# Reading the interface of a minibinder for a CBS domain protein

The target is a CBS domain-containing protein from Streptomyces.

Target sequence: MTPMTSIPPMTTVLPRAHRSGRADGTGLTARDAMLHAPGPQVDDHMAVDVALSVLIGARVPHLLLQDEDGRCAGLVTRAQLTAHRGGSWFSDRTRLRDIPLDRGPFTASAAALGDAEAAMRVRILNVSPVVDDHGYALGVLALTP

Starting minibinder: MKIRKVILVDKIEGTYYFNEYDLDDPDNVKEEEITKEEVKEYLKKYNATKILDDNFLVFVLKN

Computed backbone of the complex, before any changes:
């Protein structure tokens, strides 16, 4: 099987110990550390079971949600959708917009990397969309637990 | 048991896959490389939800 995500959730190929002597007030940004391909972007009218089929069948770790203008409206993982499928209210007509998902704030591409990672940890997020000034997804920032 | 069928088009290598799995046991995906002609036959047979990505194209098939 060829995994659709060939990069681990955090950049294990970029150990910070090799760069410890370069901090001088010009630290890395979220854009510097993000995975550049944002992955599939889907409409939040999509059925949860269809979204889950994409995640499983295409072997992608997450989907981004987009609004009618193409701006980032969220991110969903397999675990989140699996958990919501277990709810008593859930049906095969339940859509992504019908479930409680993280709808932001997303990571600004120019944010200092340390600040972005700290904010993700406070919100207990393993992965966040990285967005530009107009709200379009540029990539995703992943933490390694 | 909830069988799902997905066609995956790898845009980088120009290859096509038919993936079949049970949504309740998703770690056991059966993948078969298929031809473009086989993709067309699947798309005649099934309704499909199409998902675009820069690196691939996904069709989620349903009856």
């Amino acid at each position: 099987m060829t995994p659709m995500t060939s990069i681990p959730p955090m950049t294990t190929v970029l150990p910070r110990a090799h760069r410890s002597g370069r901090a001088d007030g010009t630290g890395l940004t979220a854009r510097d550390a993000m995975l550049h391909a944002p992955g599939p972007q889907v409409d939040d009218h999509m059925a949860v079971d269809v979204a889950l089929s994409v995640l499983i069948g295409a072997r992608v770790p997450h989907l981004l949600l987009q609004d009618e203008d193409g701006r980032c409206a969220g991110l969903v993982t397999r675990a989140q959708l699996t958990a919501h499928r277990g709810g008593s209210w859930f049906s095969d007509r339940t859509r992504l917009r019908d479930i409680p998902l993280d709808r932001g704030p997303f990571t600004a591409s120019a944010a200092a990397l340390g600040d972005a990672e700290a904010a993700m940890r406070v919100r207990i997020l393993n992965v966040s969309p990285v967005v530009d000034d107009h709200g379009y997804a540029l990539g995703v920032l992943a933490l390694t637990p | 048991m909830k069988i799902r069928k997905v066609i995956l088009v790898d845009k980088i290598e120009g290859t096509y896959y038919f993936n079949e799995y049970d949504l309740d046991d998703p770690d056991n995906v059966k993948e078969e490389e298929i031809t473009k002609e086989e993709v067309k036959e699947y798309l005649k047979k099934y309704n499909a939800t199409k998902i675009l990505d820069d690196n691939f194209l996904v069709f989620v098939l349903k009856n």

All structures and binding effects here are computed by a model rather than measured.

## The strands facing the target helix

Would p.Asn19Gln + p.Ile51Val be a step backward for this binder? No, it is predicted to be a large step forward, and the variant becomes the running best. Binder Gln19 keeps asparagine's hydrogen bond to the backbone of target Gly57 and also rests against that glycine. The smaller Val51 still meets target Val42 and Val54 but gives up Met46. Either replacement could be responsible.

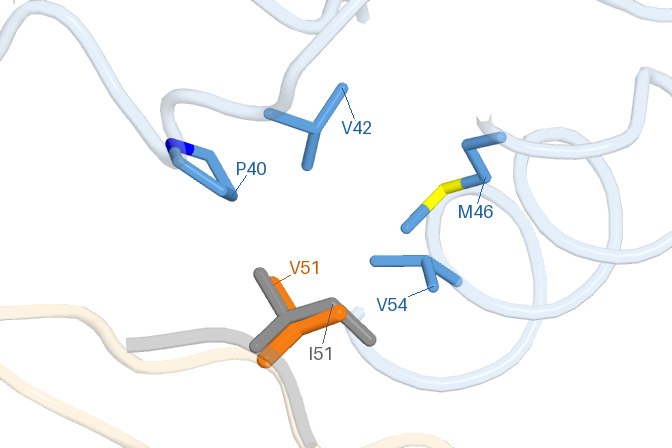
Binder p.Ile51Val, with the old side chain gray, the new one orange, and target Pro40, Val42, Met46 and Val54 blue. Throughout, dashed lines are the polar contacts of just the one model drawn; the discussion ignores those that don't recur across predictions.

Can you tell me whether p.Val60Asn improves or worsens predicted binding? It worsens it greatly. On the fifth strand, binder Val60 sits against Val50 and Ser53 of the target helix, which asparagine only grazes. A polar amide is probably a poor substitute for that nonpolar contact.

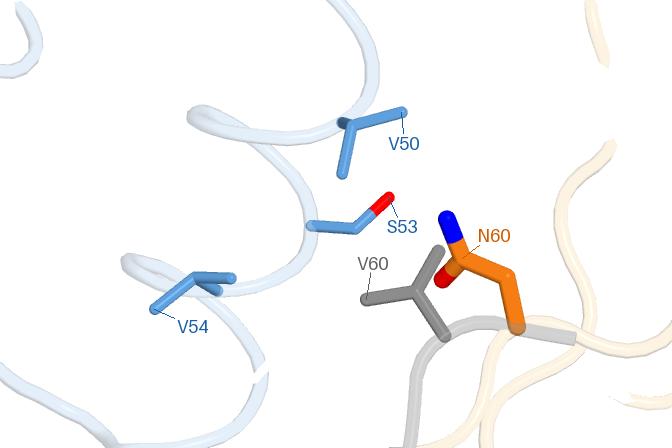
Binder p.Val60Asn beside target Val50, Ser53 and Val54.

If we introduced p.Gln19His + p.Val29Phe, should we expect the binder to improve? No, expect a steep decline. Binder His19 stays against target Gly57 without the hydrogen bond, while loop position 29 goes from brushing target Ile56 to having no lasting contact. This pair alone cannot tell us which replacement does the harm.

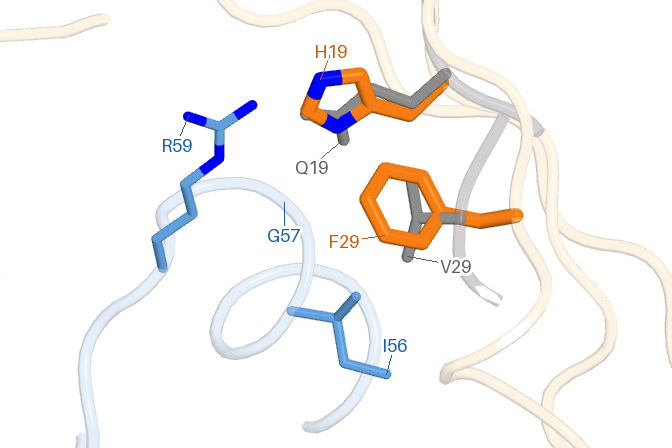
Binder p.Gln19His + p.Val29Phe with target Ile56, Gly57 and Arg59.

## The margins of the interface

Would p.Leu52Val set the binder back? No, the prediction is a step forward, and Val52 joins the running best. Both side chains at this fourth-strand position merely skim target Pro40, so the contacts do not explain the gain.

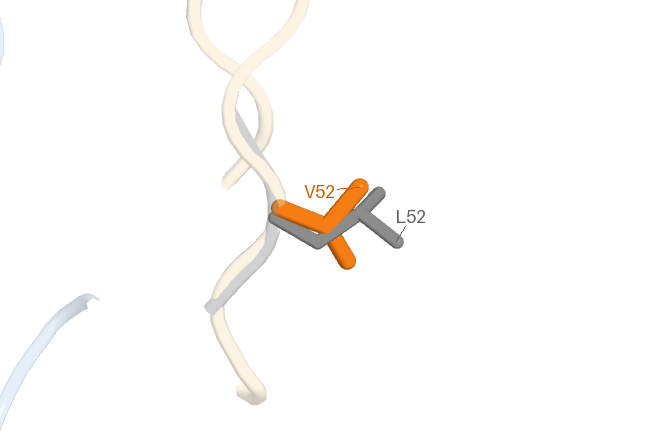
Binder p.Leu52Val, with no target residue near enough to draw.

Does p.Lys62Asn improve or worsen modelled binding? Neither; it looks neutral, and Lys62 stays. Neither residue engages the target steadily from this end of the fifth strand. A salt bridge appears elsewhere, between binder Lys2 and target Asp92, without evident benefit.

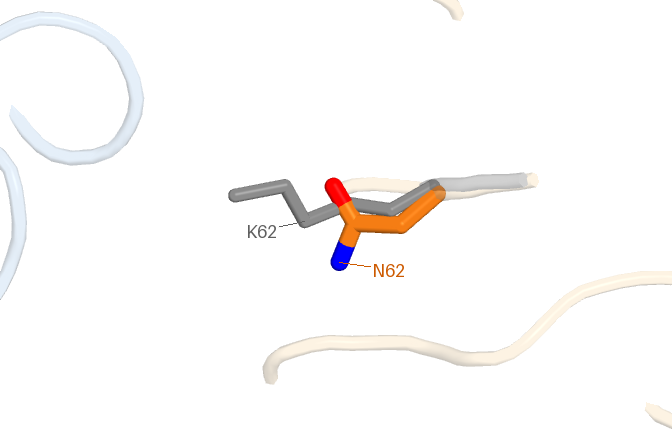
Binder p.Lys62Asn, with the old binder laid onto the new pose and no target residue near enough to draw.

## The hydrophobic face and its neighboring loop

With p.Asp27Val + p.Val60Met, should we expect an improvement? No, a large decline is predicted. The binder loop loses its salt bridge to target Arg78, and Met60 touches target Ser53 but no longer Val50. Binder Val51 also shifts from target Val42 and Val54 to Val50. Long, flexible methionine may unsettle the sheet's fit, though the two replacements are not separated here.

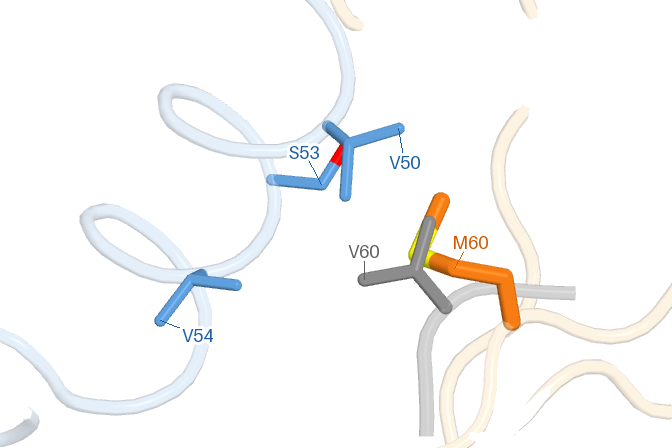
Binder p.Val60Met beside target Val50, Ser53 and Val54.

Would p.Tyr21Lys be a step backward? Yes, predicted binding worsens. From the second strand, binder Tyr21 lies against target Ile56 and hydrogen-bonds to the backbone of Ser53. Lysine keeps only the Ile56 contact, and a slender, charged chain probably covers this part of the helix less well than a ring.

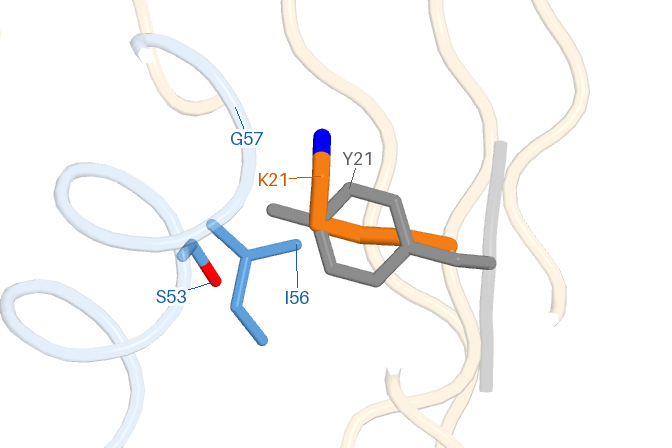
Binder p.Tyr21Lys with target Ser53, Ile56 and Gly57.

Can you tell whether p.Phe56Leu helps or hurts? It hurts predicted binding. On the fifth strand, binder Phe56 covers a nonpolar patch formed by the target's Pro40, Ala58 and Val60. Leucine loses Pro40 and scarcely reaches the other two, suggesting it is too small. New contacts from binder Asp53 to target Gly39 and Pro40 do not make up the loss.

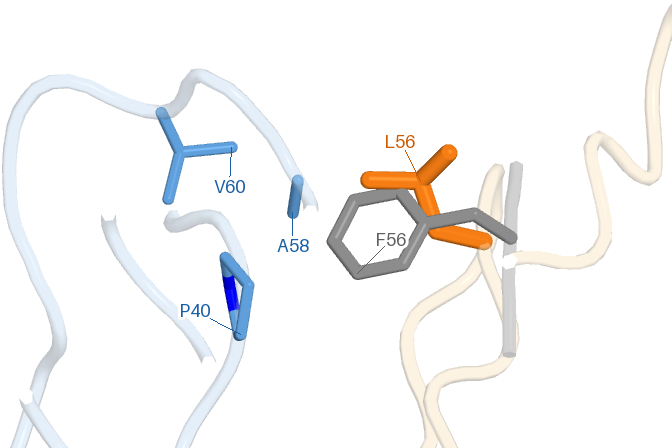
Binder p.Phe56Leu beside target Pro40, Ala58 and Val60.

If we introduced p.Asp27Gln, should the binder improve? No, expect no meaningful change, so Asp27 remains. The loop's salt bridge to target Arg78 disappears at no apparent cost, perhaps because water competes well for those charges. That casts suspicion on Met60 in the earlier pair, although valine at position 27 is not tested alone.

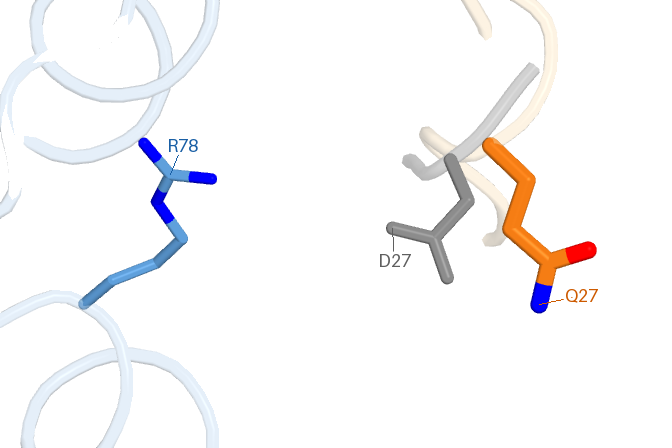
Binder p.Asp27Gln with target Arg78.

Would p.Gln19Leu + p.Val51Trp cost us ground? Yes, modelled binding is far worse. Binder Leu19 trades the contact and hydrogen bond with target Gly57 for contact with Ile56. Trp51 retains target Val42 and Val54, adding Pro40 and a hydrogen bond to the Gln41 backbone. Yet binder Leu8, Pro26 and Phe56 lose target Ala58, Ile56 and Pro40, respectively. The bulky indole may displace its neighbors, but Leu19 could share the blame.

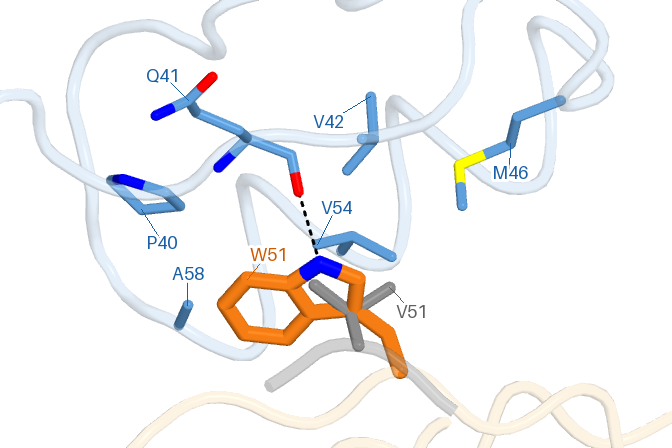
Binder p.Val51Trp among target Pro40, Gln41, Val42, Met46, Val54 and Ala58.

Can you tell me whether p.Tyr21Phe improves or worsens predicted binding? It improves it, and Phe21 enters the running best. Removing the hydroxyl sacrifices the hydrogen bond to the backbone of target Ser53, but the ring now lies against both Ser53 and Ile56. Taken with the lysine variant, this suggests that nonpolar coverage matters more here than the hydrogen bond.

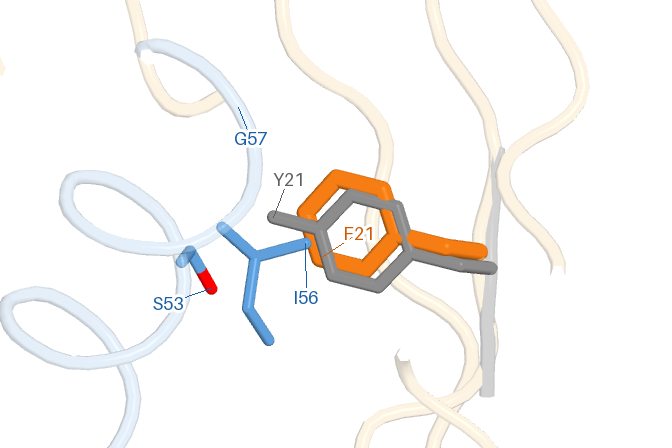
Binder p.Tyr21Phe with target Ser53, Ile56 and Gly57.

## Around the rim of the site

Should we expect a gain from p.Gln19His alone? No, the prediction is about level, and Gln19 stays. Histidine keeps the hydrogen bond to target Gly57 but no longer nestles against it, while binder Val6 picks up target Ser53 and Gly57. This points toward Phe29 in the earlier histidine pair, though the running best has changed since then.

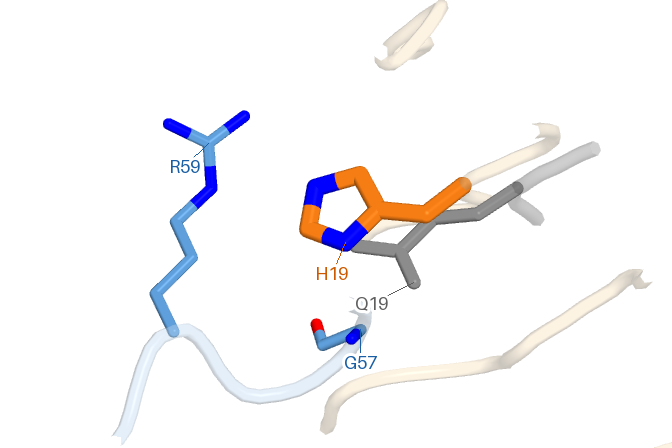
Binder p.Gln19His beside target Gly57 and Arg59.

Would p.Gln19Ser + p.Thr49His be a step backward? No, in the model it is more like standing still, and neither is kept. Short Ser19 loses the hydrogen bond and hardly reaches target Gly57. On the binder's fourth strand, His49 meets target Val50 as threonine does. Binder Val6 again gains target Ser53 and Gly57, possibly offsetting the losses.

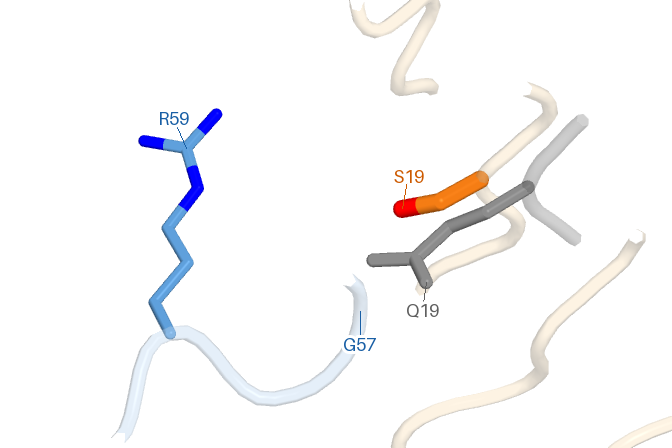
Binder p.Gln19Ser beside target Gly57 and Arg59.

Does p.Leu23Trp strengthen or weaken predicted binding? It weakens it. In the binder loop, Leu23 touches target Asp49, Leu52 and Arg85. Tryptophan keeps the first two, reaches Phe90 and hydrogen-bonds to Asp49, while a backbone hydrogen bond replaces the packing against Arg85. These richer contacts do not explain the decline, though accommodating the larger ring may carry a cost.

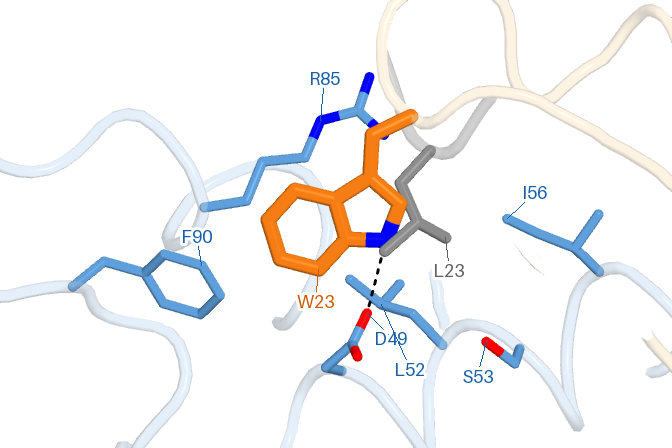
Binder p.Leu23Trp among target Asp49, Leu52, Ser53, Ile56, Arg85 and Phe90.

If we introduced p.Gln19Ser by itself, should we expect improvement? No, expect much the same binding, so the running best stands. The hydrogen bond to target Gly57 is lost again, and binder Val6 again settles against target Ser53 and Gly57. That bond therefore seems dispensable in this setting.

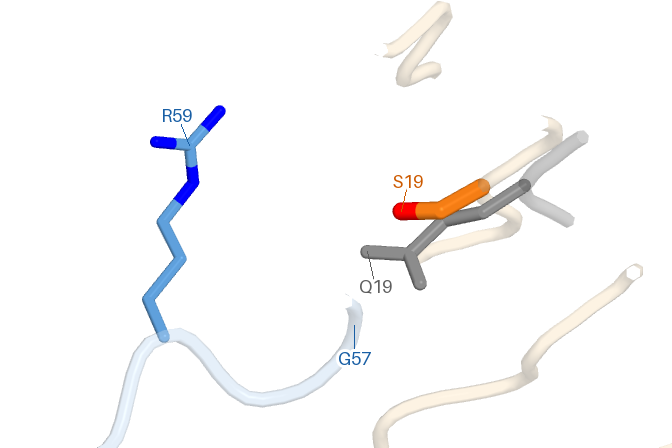
Binder p.Gln19Ser with target Gly57 and Arg59.

Would p.Asp53Ser move the binder backward? No, it is predicted to stand still, and Asp53 is retained. On the fourth strand, aspartate only brushes target Gly39 and Pro40. Serine sits more closely against Pro40, but the added contact and lost charge together seem to make little difference.

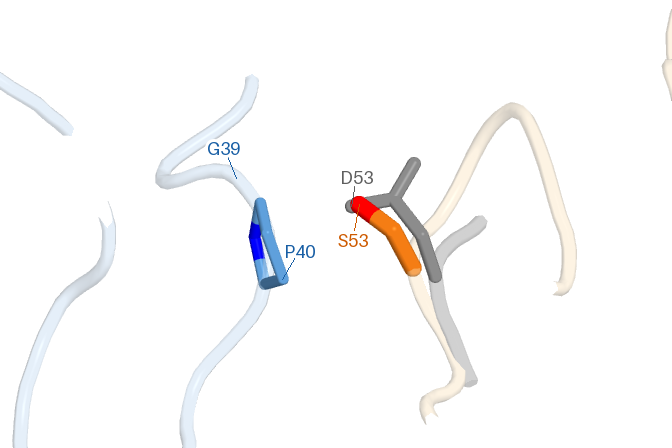
Binder p.Asp53Ser beside target Gly39 and Pro40.

## The whole interface

The best variant of the series carries p.Asn19Gln + p.Tyr21Phe + p.Ile51Val + p.Leu52Val. Its predicted binding is far better than the starting design's, and its interface is modelled with confidence.

Final sequence: MKIRKVILVDKIEGTYYFQEFDLDDPDNVKEEEITKEEVKEYLKKYNATKVVDDNFLVFVLKN

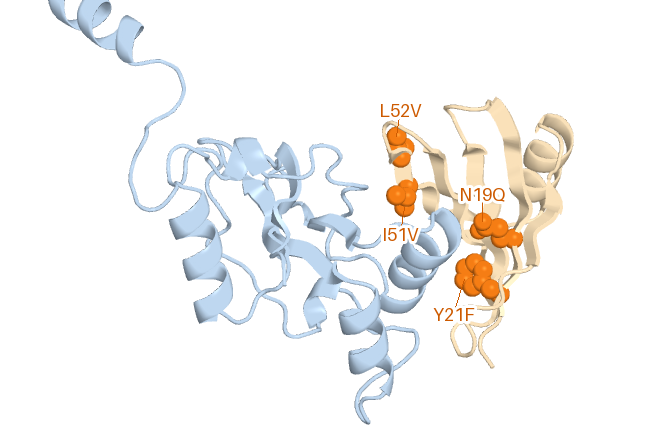
The final complex, with the target pale blue, the binder pale orange and the side chains that differ from the start as orange spheres.

So what does this target want from a binder? The predictions favor nonpolar side chains of well-matched size along its helix and adjoining loops. That means binder Phe21 against target Ser53 and Ile56, binder Phe56 across target Pro40, Ala58 and Val60, and binder Val60 against target Val50 and Ser53. They prefer leucine to tryptophan at binder position 23 and, for unclear reasons, valine to leucine at 52. Binder Val51, facing target Val42 and Val54, is favored together with Gln19, so its own share is uncertain.

The polar contacts tested look more negotiable. Binder position 19 accepts glutamine, histidine or serine, and position 27 can give up its salt bridge as glutamine. The predictions argue against lysine at 21, asparagine at 60 and shrinking Phe56 to leucine. Evidence from paired replacements also counsels caution with binder Met60, Phe29, and Trp51 combined with Leu19. On this surface, extra contacts from a larger side chain do not guarantee better predicted binding.